# Side-chain substitutions in a minibinder against peptide deformylase

The target was peptide deformylase from an unclassified Candidatus Omnitrophota bacterium, an enzyme that removes the formyl group from newly made proteins. Its site combined nonpolar residues (V45, M65, F126), exposed loop backbone around G90, and acidic side chains at D43 and in the C-terminal tail.

Target sequence: MSLLKLRTYPDPVLKRQAAPHQTFGPLDQKLFDDMIETMYRDDGVGLAAPQVGISKRIFVCSPRMTRGEEYVMVNPVIEKATGAAVAAEGCLSLPGISADVERATEVRLTYQDRSGRLHRIEVYDFFARVVQHEMDHLNGKLLIDHFTGKKREELLGQYEKTRTAGDVSKLQD

Starting 74-residue binder: QELEELFKLVRMFAKSKDREERRKILREIRKLVEELEKKGIDIEIPDFDDDEEVENFKRFVKYLVMKENGRIRF

A model of the two together, with the target as the first chain:
Amino acid sequence: MSLLKLRTYPDPVLKRQAAPHQTFGPLDQKLFDDMIETMYRDDGVGLAAPQVGISKRIFVCSPRMTRGEEYVMVNPVIEKATGAAVAAEGCLSLPGISADVERATEVRLTYQDRSGRLHRIEVYDFFARVVQHEMDHLNGKLLIDHFTGKKREELLGQYEKTRTAGDVSKLQD
Amino acid sequence: QELEELFKLVRMFAKSKDREERRKILREIRKLVEELEKKGIDIEIPDFDDDEEVENFKRFVKYLVMKENGRIRF
């Protein structure tokens, strides 16, 4: 039971550049809360607003998967990214596929929290990976867009088979 | 595999309302955590008398299973 409708490839909203977000009133707080609940309902470590049909530069994440420790990141900007590691990533907007993606292991970013207050932080390893994945969504870049040629075609073929057969979670709550 | 078994046990603990059943399950959870720590997987155990901490722990163990299987949803 999702509070917000999850958008999946090839929904055009997933390919747009998201616009800056300017407001932090009660309706915006409800959106942030609804995104957090949707993220947890779908067992995601992150969720970007385009994935729920809202083309705004907002994402939420829970790098420790712990309720109460979520981040709301509005208008995030990566200032510096260093290091490199390859690891598997999946995406709520591409159910049933997973692929190895190279990401920086250390990221410095700025963002506004849910109150509009500016933060500058450095994040590492898995948290850095989550941030970079969600930033891609804000720039209209999906997991499959990290690949070209035959590999991209294989991932899309795998995705189309999953859509036809349905996606079945391996673990139940 | 050990992480999947841990998730199953934590889920059973969270659903159980029987004090004796919860004690049995908790003993198995502690045994598995100890085995995982010997393998270098450090798992912070919650306060099992706090339902919110147990639910967060269940969510965290589920994430560990998904991570090991390459299935984390970003």

All structures were modeled, so every binding effect below is a prediction, not a measurement. Each round modified, and was compared with, the parent sequence, meaning the best design up to that point.

## Round 1: I72E

With I72E in the binder's C-terminal loop, predicted binding fell far below the parent's. I72 had rested against target V45 and F126 and formed a backbone hydrogen bond with G90, whereas the variant could not be placed reliably. A charge on this nonpolar patch was probably costly, and I72 was retained.

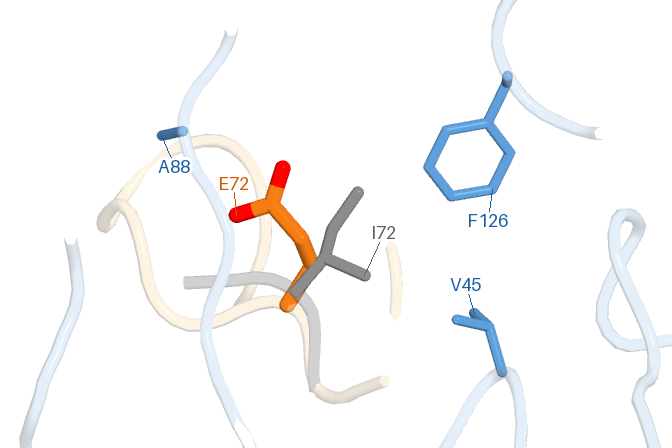
I72E near target V45, A88 and F126, with the old side chain gray, the new one orange and target residues blue. In every panel, a dashed line is a polar contact in that particular model; the text counts only contacts that most of the models share.

## Round 2: R73S

With R73S in the same loop, the target was predicted to be engaged about as well as by the parent. Serine lost the hydrogen bond to target D42's backbone but kept the backbone pairing with V45 and the contact with L92. The main chain apparently mattered more here, and R73 stayed.

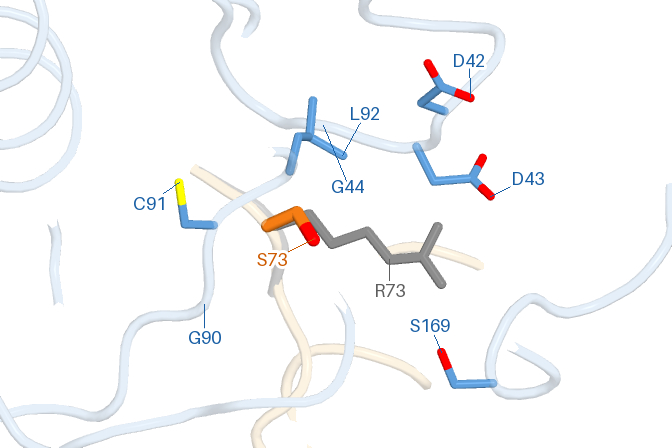
R73S amid target D42, D43, G44 and L92.

## Round 3: K62A

Next to the parent, the K62A variant in helix 3 was predicted to bind far worse. K62 had formed salt bridges with target D43 and D173 while lying against L171. Alanine can supply neither the charge nor the reach, which may explain why no dependable complex emerged. K62 was kept.

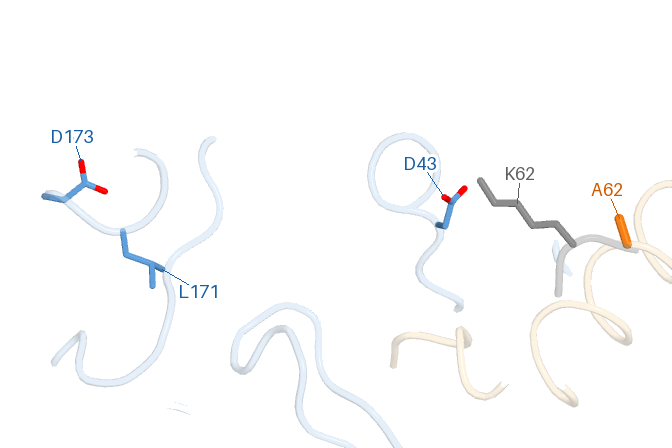
K62A with target D43, L171 and D173.

## Round 4: M66Y

As long as M66Y was included in helix 3, the binder was predicted to outbind the parent by a wide margin. Methionine had contacted only target D43. Tyrosine hydrogen-bonded to D43 and the L171 backbone and packed against D43, K170 and L171, plausibly bracing the target's tail against its D43 loop. Binder R71 also gained a hydrogen bond to the target G96 backbone. M66Y was carried forward.

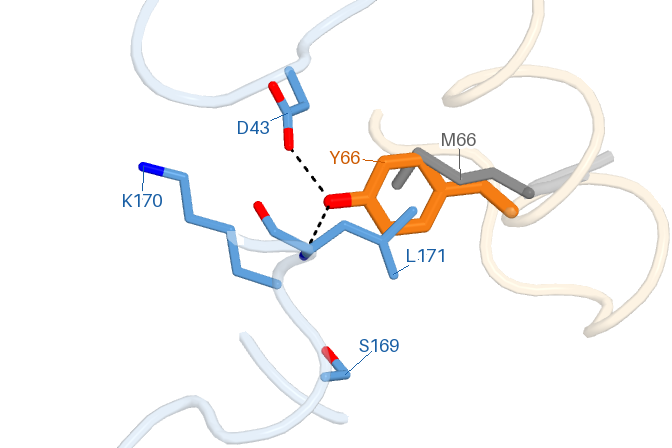
M66Y with target D43, S169, K170 and L171.

## Round 5: R11L

With R11L in helix 1, modeled binding was about unchanged. Leucine gave up the hydrogen bond to target Q172's backbone but still touched D173. Binder K58 gained a salt bridge with D173, perhaps in compensation. The parent kept R11.

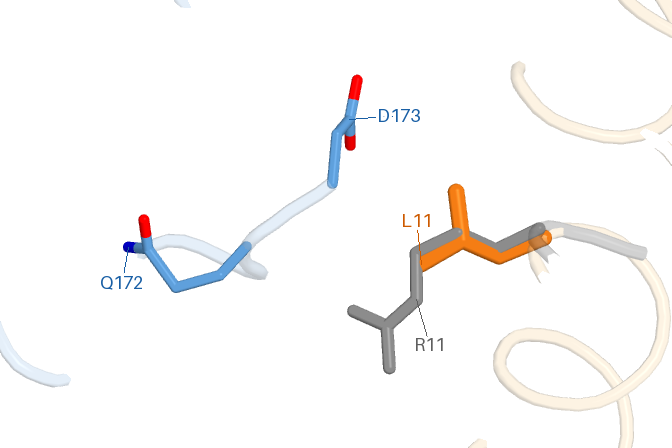
R11L beside target Q172 and D173.

## Round 6: Y66Q

Compared with the parent, the Y66Q variant had far weaker predicted binding. Glutamine only grazed target D43, losing tyrosine's hydrogen bonds and its packing with K170 and L171. Since methionine had also fared much worse, neither a flexible polar chain nor a flexible nonpolar one seemed to replace the hydroxyl-bearing ring. Y66 remained.

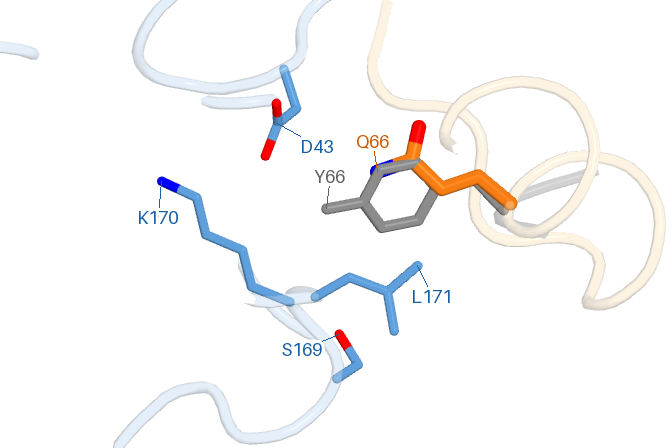
Y66Q with target D43, S169, K170 and L171.

## Round 7: K62S

A binder carrying K62S was predicted to underperform the parent severely, and its position on the target was uncertain. Serine is polar but short and neutral, so it presumably could not reproduce lysine's links to target D43 and D173. The substitution was dropped.

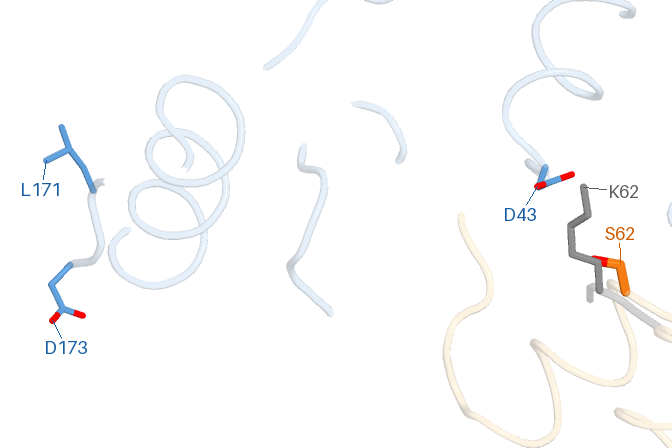
K62S near target D43, L171 and D173.

## Round 8: R59L

With R59L in helix 3, the target was engaged less well in the prediction. Arginine had packed against target Y40 and M65, despite lying near the like-charged R67. Leucine removed that possible repulsion and touched Y40 and R67, but lost M65. Arginine's longer reach may have outweighed its charge penalty, and R59 was retained.

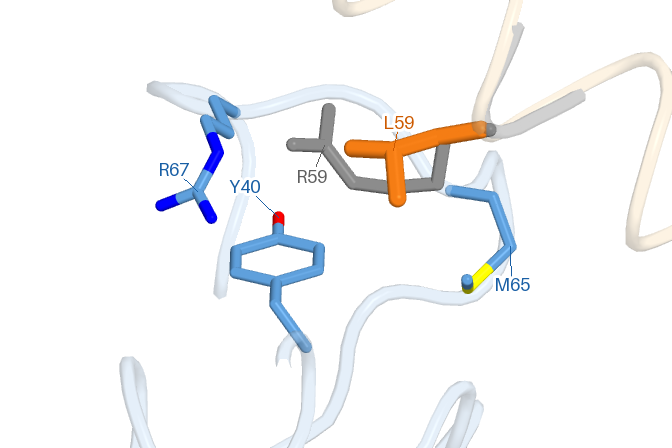
R59L with target Y40, M65 and R67.

## Round 9: F74Y

Next to the parent, the F74Y variant at the binder's C-terminus was predicted to bind better. Both rings sat among target V45, E89, F126, R129, V130 and H133. Tyrosine kept a backbone hydrogen bond with L92 but lost the packing and backbone bond with G90. Its hydroxyl might suit this partly polar pocket, although no new contact accounted for the gain. F74Y was adopted.

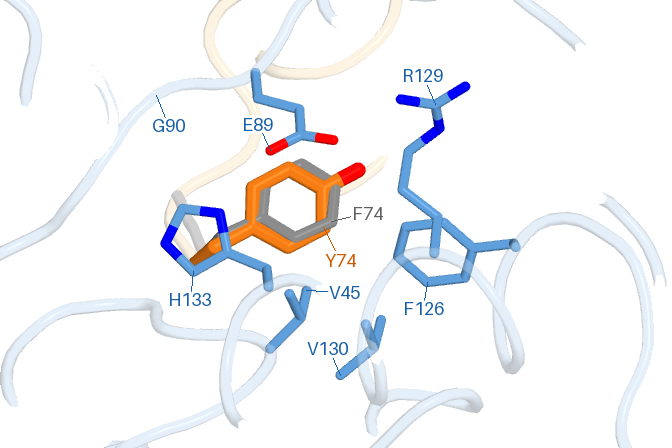
F74Y among target V45, E89, G90, F126, R129, V130 and H133.

## Round 10: Y63L

With Y63L included in helix 3, the binder was expected to outbind the parent. Tyrosine had contacted target V45, M65 and F126, while leucine contacted R64, M65 and F126. Binder Y74 also gained a backbone hydrogen bond to target Q51. The smaller side chain may have fitted this largely nonpolar surface better and let the loop settle. Y63L joined the parent sequence.

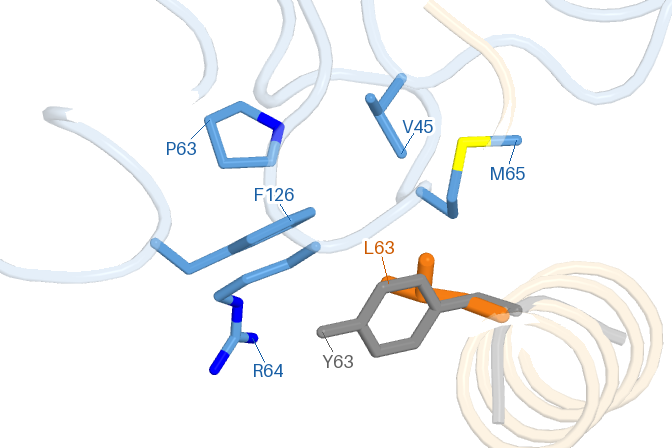
Y63L with target V45, P63, R64, M65 and F126.

## Round 11: K62I

With K62I in place, predicted engagement was far poorer than the parent's. Isoleucine preserved the packing against target D43 and L171 but lost the salt bridges to D43 and D173. This suggested that nonpolar contact could not stand in for positive charge, and K62 stayed.

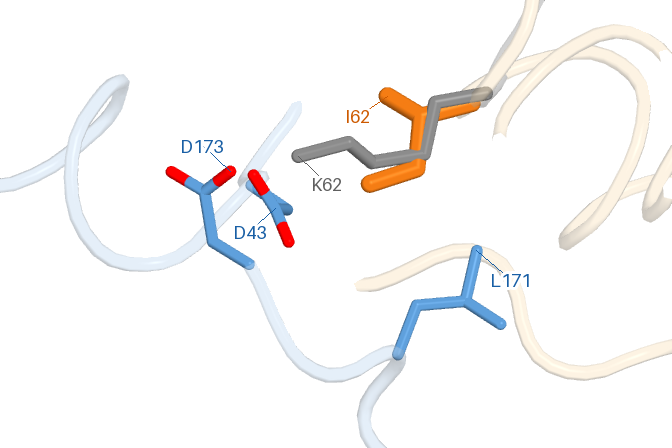
K62I beside target D43, L171 and D173.

## Round 12: K62E

Relative to the parent, the K62E variant was predicted to bind far worse, and no trustworthy binding geometry was found. Glutamate would face target D43 and D173 with a repelling charge where lysine had attracted them. It was not carried forward.

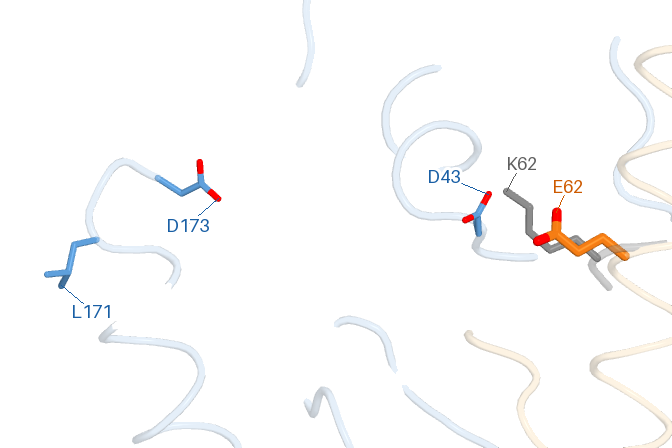
K62E with target D43, L171 and D173.

## Round 13: K67M

With K67M included in helix 3, the binder tracked the parent closely in predicted binding. Lysine had only brushed target F126, whereas methionine packed against it. Methionine generally suits an aromatic neighbor, but the added contact brought no evident benefit, so K67 remained.

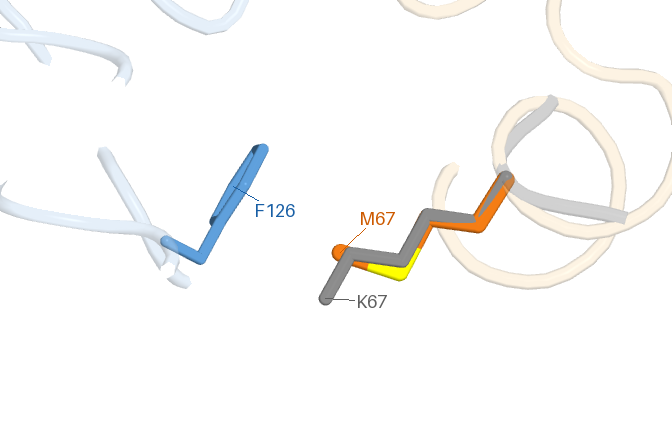
K67M next to target F126.

## Round 14: E34A and I72V

With E34A and I72V together, the target was predicted to be engaged better than by the parent. Position 34, in helix 2, made no lasting target contact before or after. In the loop, valine kept isoleucine's packing with target V45 and F126 and its backbone bond with G90. The contacts did not explain the gain, and neither substitution could be credited alone. Both were carried forward.

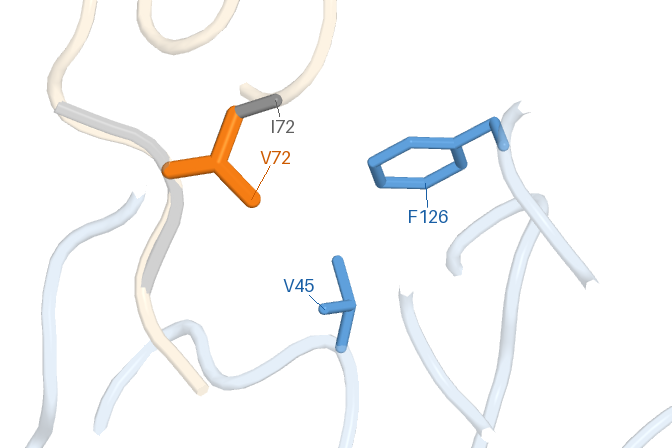
I72V with target V45 and F126.

## Round 15: K39A

Next to the parent, the K39A variant was predicted to bind about equally well. Neither residue at this helix 2 position made persistent contact with the target, consistent with the neutral result. K39 was kept.

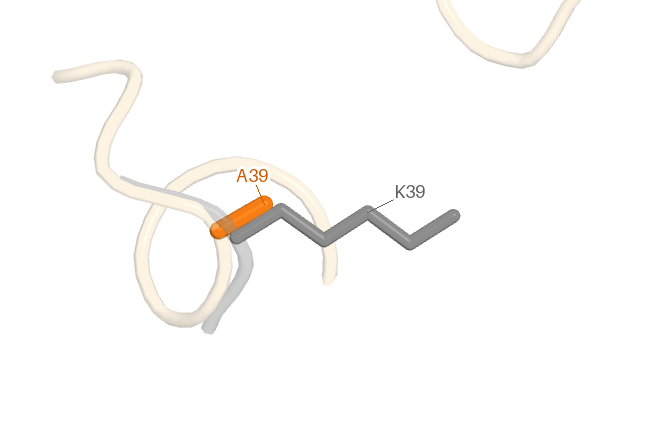
K39A, with no target residue close enough to be drawn.

## Round 16: E53A and R71T

A binder with both E53A and R71T was expected to roughly match the parent. Position 53, in helix 3, had no stable target contact in either form. In the loop, threonine exchanged arginine's hydrogen bond to the target G96 backbone and contact with S98 for packing against S169. These changes may have balanced, though the substitutions were not tested separately. Neither was adopted.

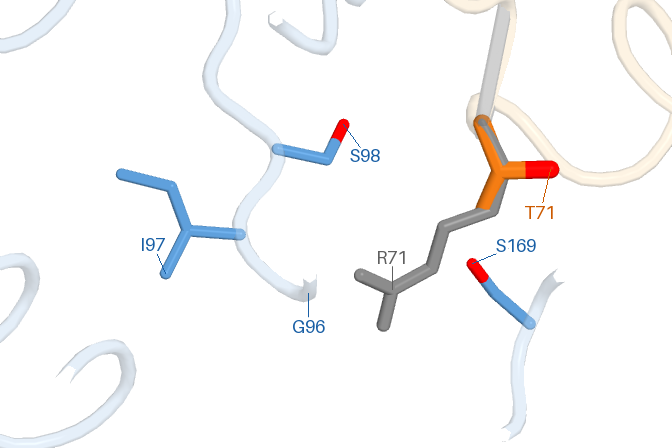
R71T near target G96, I97, S98 and S169.

## The resulting design

The best design came from round 14 and carried E34A, Y63L, M66Y, I72V and F74Y. It was predicted to bind far better than the starting binder, with a confidently modeled interface.

Final sequence: QELEELFKLVRMFAKSKDREERRKILREIRKLVAELEKKGIDIEIPDFDDDEEVENFKRFVKLLVYKENGRVRY

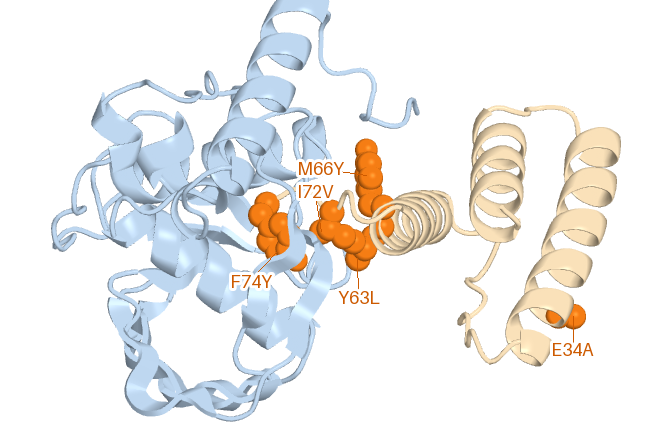
The final complex, with the target pale blue, the binder pale orange and side chains that differ from the start shown as orange spheres.

## What the predictions favored for this target

Helix 3 and the C-terminal loop carried most of the modeled interface. The predictions favored lysine at binder position 62, bridging target D43 and D173, and tyrosine at 66, linking D43 to the L171 backbone. Arginine was preferred over leucine at 59, reaching target M65.

Around target V45 and F126, the models favored leucine over tyrosine at binder position 63, a branched nonpolar residue at 72, and tyrosine over phenylalanine at 74. The loop's backbone hydrogen bonds to target V45, G90 and L92 appeared worth preserving. Binder positions 11, 39, 67 and 73 tolerated the substitutions tried, as did 53 and 71 together.

The predictions argued most strongly against short, nonpolar or acidic residues at binder position 62, methionine or glutamine at 66, and a negative charge at 72.